# Mutations in a nanobody designed against a Mycobacteroides acyl carrier protein

Target acyl carrier protein: MNSGNGTVHGVHEIIRGLAPLRRDEIATTDRIIDDLGYDSVRAVELCVVLEMEFELRPITETEAIGMRTVGDVVGLVLERIASSSNDECLS

Starting nanobody: QVQLVESGGGLVQAGDSLRLSCAASGRTDSFLWLGWFRQAPGKERERVASINNVIGSIDYADSVKGRFTISRDNAKRTLYLQMNTLKPEDTAVYYCAAVSESTRAYWGQGTQVTVSS

The target site was mostly helical, with a hydrophobic patch (Ile14, Gly17, Leu18, Val44, Val48, Val49, Met52) accompanied by acidic Glu13, Glu45, Glu53 and, in a loop, Glu55. Numbering is sequential along each chain, and residues below belong to the binder unless assigned to the target.

Initially, Leu32, Val54, Ile55, Val99 and Thr103 covered the patch, while Trp33, Phe37, Ala105 and Trp107 gathered around target Met52. Trp33, Arg47 and Asn52 hydrogen-bonded to target Glu53. All structures and binding changes were computed predictions, not measurements.

## S50N, V54I, E101D and R104K

These mutations rendered the binder more potent than the start in predicted binding, and the design became the running best. Asn50 in CDR2 hydrogen-bonded to target Glu53, which the shorter serine had only grazed, although Arg47 lost its bond to that residue's backbone. Ile54 kept valine's contacts with target Ile14, Gly17, Leu18 and Val49, and positions 101 and 104 stayed peripheral. The new bond or the larger hydrophobe may have helped, but neither was isolated.

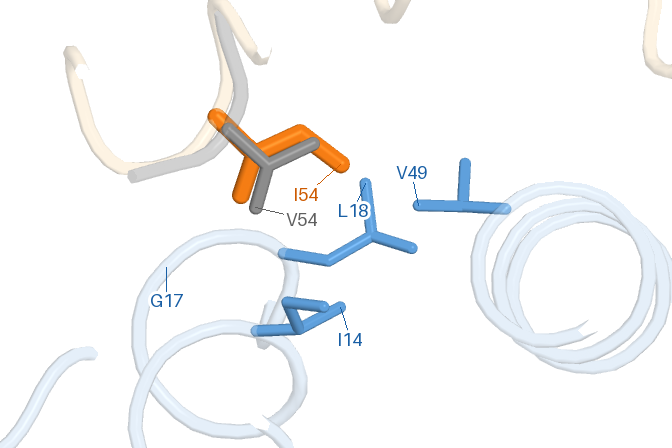
V54I beside target Ile14, Gly17, Leu18 and Val49, with the old side chain gray, the new orange and target residues blue. Dashes in these pictures mark polar contacts in a single prediction; the text goes by what most predictions agree on, which may be fewer bonds.

## D59G

With D59G applied, predicted binding was maintained, and the running best stood. Glycine removed a CDR2 negative charge near target Glu53 but made no stable contact. Added flexibility may have offset the relief from repulsion.

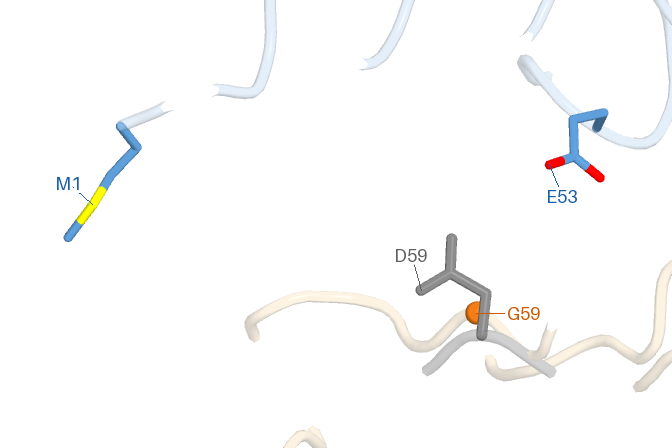
D59G with target Met1 and Glu53.

## W33F

Grafting W33F onto the running best greatly loosened its predicted grip, and the mutation was dropped. Trp33 in CDR1 had rested against target Met52 and Glu53 and hydrogen-bonded to the latter; the variant could not be placed reliably. Phenylalanine's smaller ring lacks the indole NH, suggesting that aromatic character alone was insufficient.

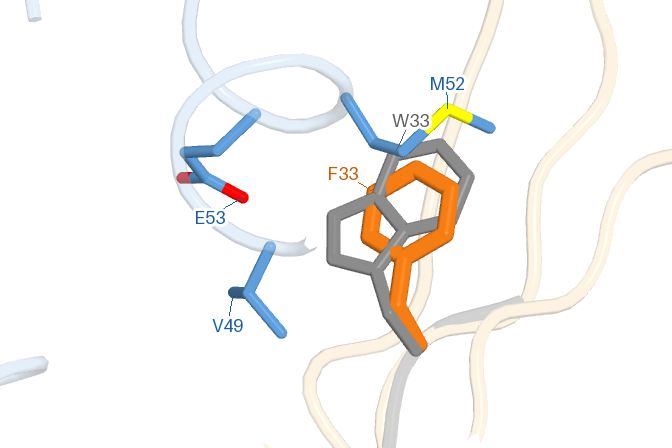
W33F laid onto the earlier pose, with target Val49, Met52 and Glu53.

## I55L

The I55L variant's modelled engagement with the target faded, so Ile55 stayed. Both isomers lay against target Glu13 and Ile14 from CDR2, and the contacts did not explain the loss. Isoleucine's branching may fit better there.

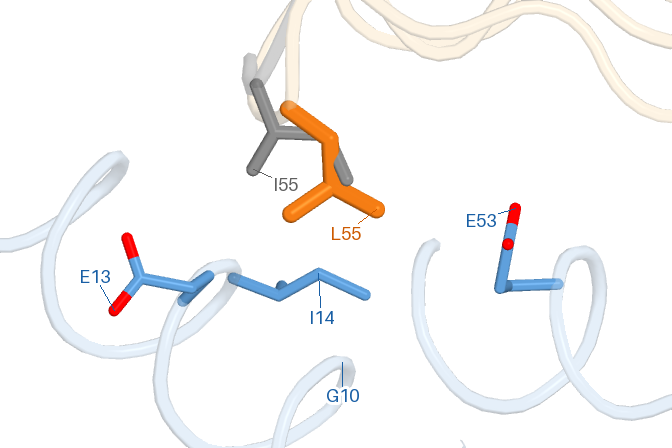
I55L with target Gly10, Glu13, Ile14 and Glu53.

## N50I, I55T and D59V

This combination rendered the binder far less potent in the prediction and was discarded. No dependable binding mode emerged. Isoleucine could not replace Asn50's hydrogen bond to target Glu53, threonine offered less nonpolar surface to target Ile14, and valine removed the charge at 59. Their effects could not be separated.

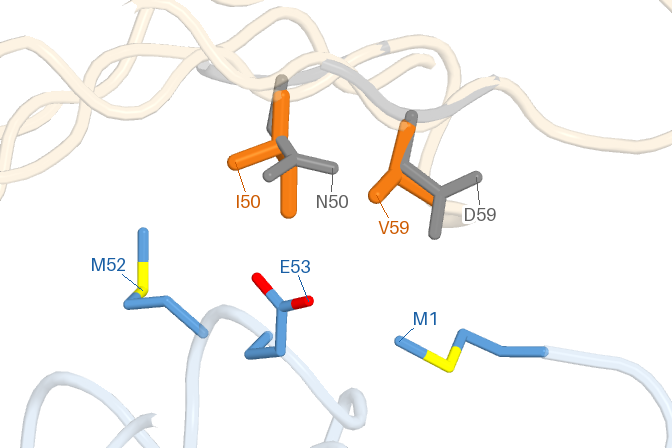
D59V and N50I laid onto the earlier pose, with target Met1, Met52 and Glu53.

## I55L, V99A and D101E

With these mutations applied, computed binding was sharply reduced, and none was kept. The binder's placement became uncertain. I55L had already been unfavorable alone, and shortening Val99 in CDR3 may also have cost packing against target Val48. Position 101 remained acidic, having only skimmed target Glu45.

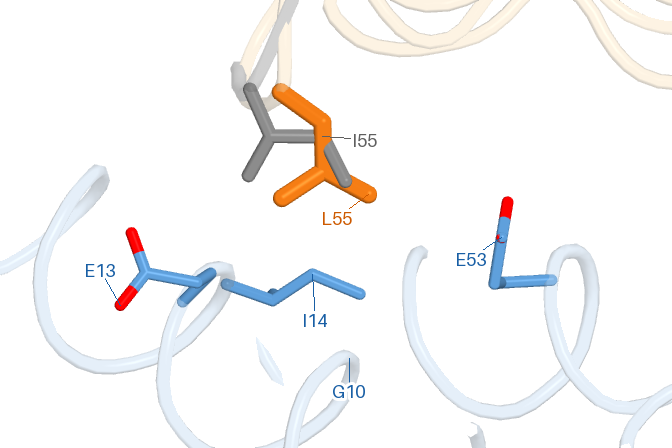
I55L with target Gly10, Glu13, Ile14 and Glu53.

## W33F, N52H, D59N and A105Y

Adding this set greatly weakened the modelled grip, leaving the running best in place. No convincing complex was predicted. Trp33 and Asn52, both hydrogen-bond partners of target Glu53, were replaced, nearby Asp59 was neutralized, and tyrosine added bulk near target Val48. W33F alone had caused a large loss, so little could be inferred about the others.

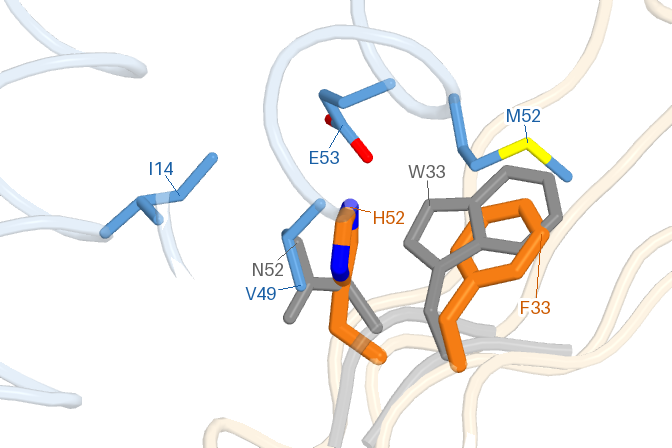
N52H and W33F laid onto the earlier pose, with target Ile14, Val49, Met52 and Glu53.

## V99S

The V99S variant's predicted engagement fell steeply, and Val99 was retained. Valine had nestled against target Val48, whereas the serine variant had no well-defined position on the target. A small polar side chain probably suited this hydrophobic surface poorly.

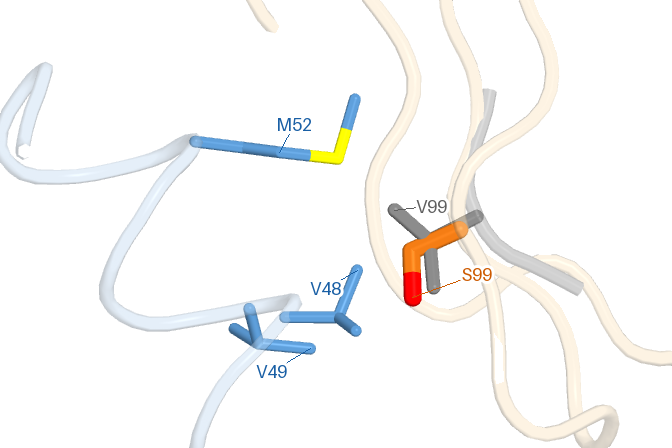
V99S with target Val48, Val49 and Met52.

## I55G, A97I, D101M and A105D

These mutations made the binder much less potent in the model and were not carried forward. Its docking was unresolved. Glycine deleted the side chain that had covered target Glu13 and Ile14. In CDR3, Ile97 added bulk near target Met52, Met101 removed a charge near target Glu45, and Asp105 introduced one near target Val48. Any of these could have contributed.

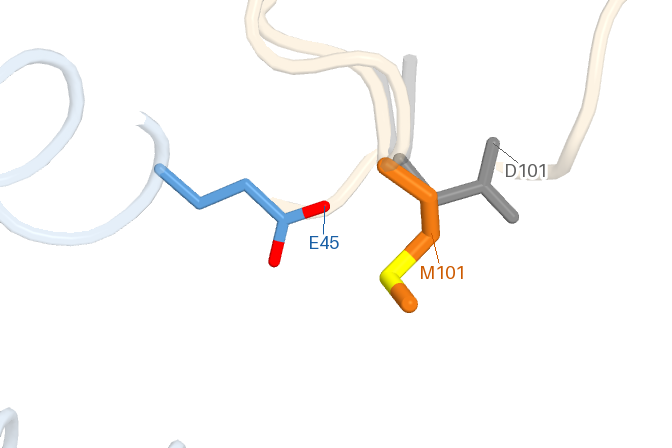
D101M laid onto the earlier pose, with target Glu45.

## N52Y

With N52Y applied, expected binding was greatly reduced, so Asn52 stayed. This CDR2 amide had hydrogen-bonded to target Glu53, and the variant gave no trustworthy arrangement. Tyrosine can also donate a hydrogen bond, but was presumably too large to do so here.

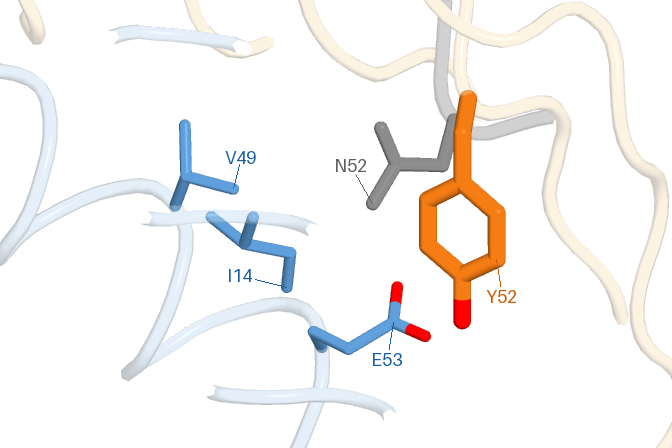
N52Y laid onto the earlier pose, with target Ile14, Val49 and Glu53.

## D59T

Grafting D59T onto the running best improved its predicted grip, and the mutation was carried forward. Neutral threonine lightly touched target Glu53, where aspartate had presented a like charge, and framework Arg47 regained its bond to that residue's backbone. Because glycine had brought no gain, charge removal alone seemed insufficient; threonine's branched side chain may also have supported the local structure.

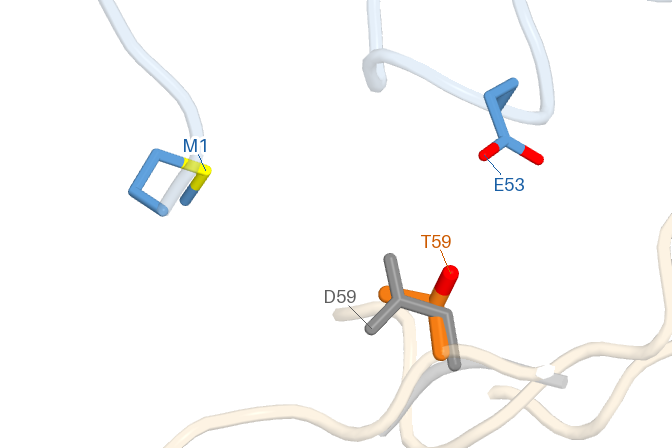
D59T with target Met1 and Glu53.

## S100G

The S100G variant's computed engagement remained steady, and the running best was unchanged. Ser100 in CDR3 had no persistent target contact and glycine only brushed target Glu45, consistent with a peripheral position.

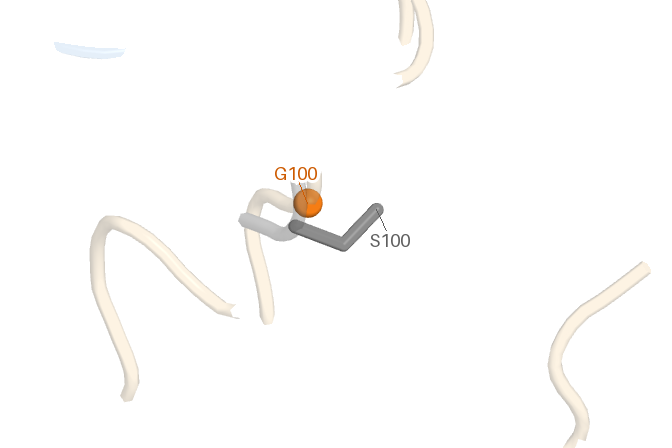
S100G, with no target residue close enough to be drawn.

## K104R

K104R left the binder neither more nor less potent in the prediction and was not adopted. The reversion preserved a positive charge in CDR3, and neither side chain held a lasting contact with the target.

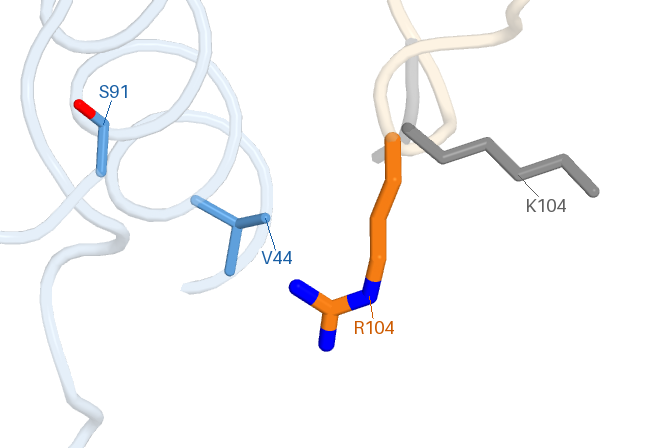
K104R with target Val44 and Ser91.

## W33F, N52S, I54V and I55L

With this set applied, modelled binding dropped severely, and the design was set aside. It could not be positioned with confidence. W33F and I55L had each been unfavorable alone. In addition, serine shortened a hydrogen-bond partner of target Glu53, and valine trimmed the side chain facing target Leu18 and Val49.

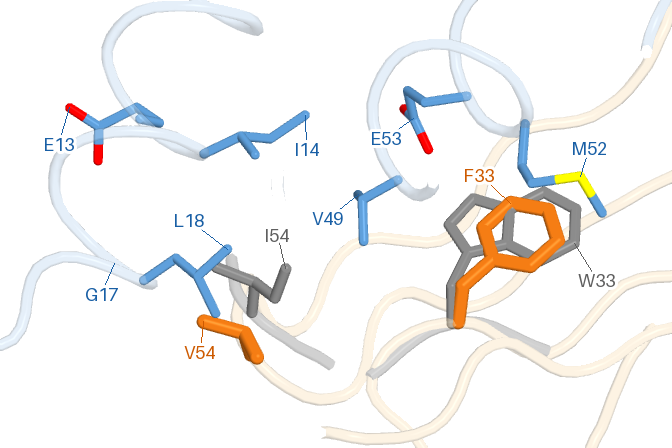
I54V and W33F laid onto the earlier pose, with target Glu13, Ile14, Gly17, Leu18, Val49, Met52 and Glu53.

## N50Q, N52R, I54S and D101N

Introducing these mutations greatly loosened the expected grip, and the running best stood. No reliable interface was obtained. Both asparagines bonded to target Glu53 became longer, hydrophobic Ile54 became polar, and peripheral Asp101 lost its charge. Arginine complements glutamate in charge, but altered geometry or lost packing may have outweighed any attraction.

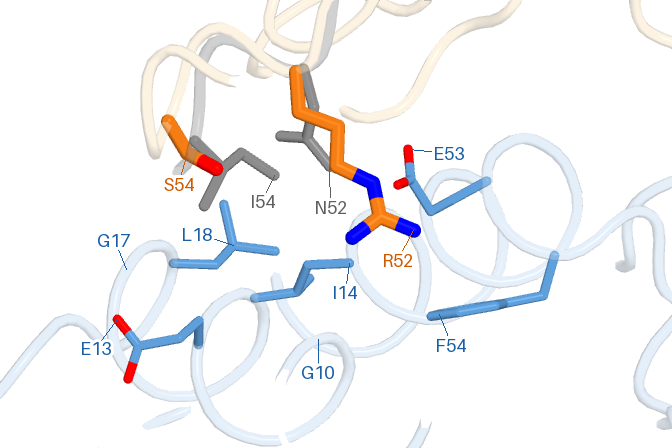
I54S and N52R laid onto the earlier pose, with target residues including Ile14, Gly17, Leu18 and Glu53.

## N52D

The N52D variant's predicted engagement faded drastically, and Asn52 was again retained. The bound orientation was uncertain. Aspartate resembles asparagine in size but replaces the amide donor with a negative charge, which probably turned a hydrogen bond to target Glu53 into repulsion.

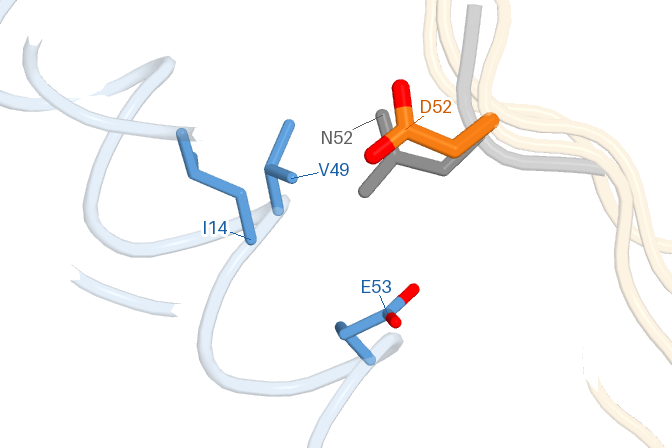
N52D laid onto the earlier pose, with target Ile14, Val49 and Glu53.

## N53L, S100G and K104R

Together these mutations rendered the binder more potent in predicted binding, giving a new running best. Binder position 53 in CDR2 had no stable target contact before or after, while Gly100 and Arg104 came to graze target Glu45 and Val48, respectively. Elsewhere, Arg47 gained a salt bridge to target Glu55. S100G and K104R had each been neutral alone, so N53L or the combination may have acted indirectly.

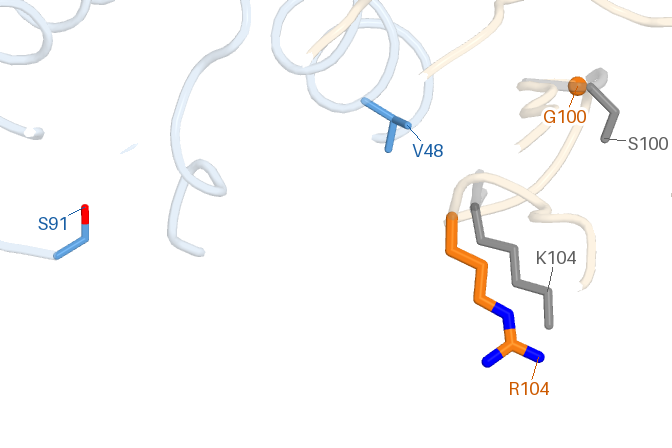
K104R and S100G with target Val48 and Ser91.

## S50N, N53L, V54I, D59T, S100G and E101D combined

The best design overall carried these mutations, with position 104 restored to arginine, and was predicted to bind far better than the start, through a confidently modelled interface.

Final nanobody: QVQLVESGGGLVQAGDSLRLSCAASGRTDSFLWLGWFRQAPGKERERVANINLIIGSITYADSVKGRFTISRDNAKRTLYLQMNTLKPEDTAVYYCAAVGDSTRAYWGQGTQVTVSS

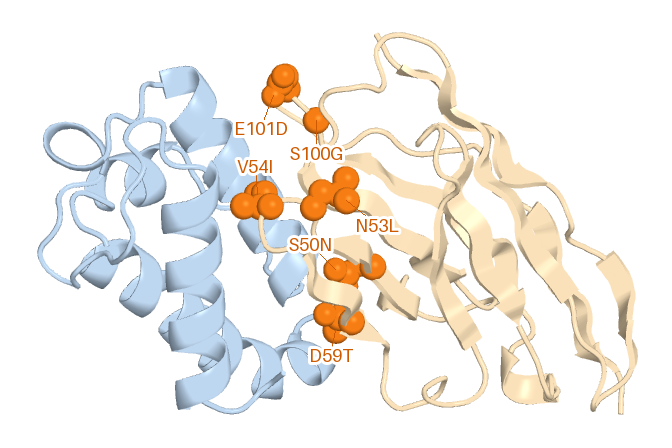
The final complex, with the target pale blue, the binder pale orange and side chains that differ from the start as orange spheres.

The predictions favored neutral hydrogen-bond donors around target Glu53, namely Trp33, Asn50 and Asn52, with threonine nearby at 59. Arg47 complemented them by engaging the backbone of target Glu53 and the charge of target Glu55. On the hydrophobic patch, the favored design placed branched aliphatic side chains at Ile54, Ile55 and Val99. Leu32 and Thr103 added packing, and Phe37, Ala105 and Trp107 surrounded target Met52, although none of these five was varied alone.

The predictions disfavored phenylalanine at 33, an acid or a bulky ring at 52, leucine at 55 and a small polar residue at 99. Positions 100 and 104 tolerated the modest changes tried, whereas at the center of the interface even conservative mutations could be costly.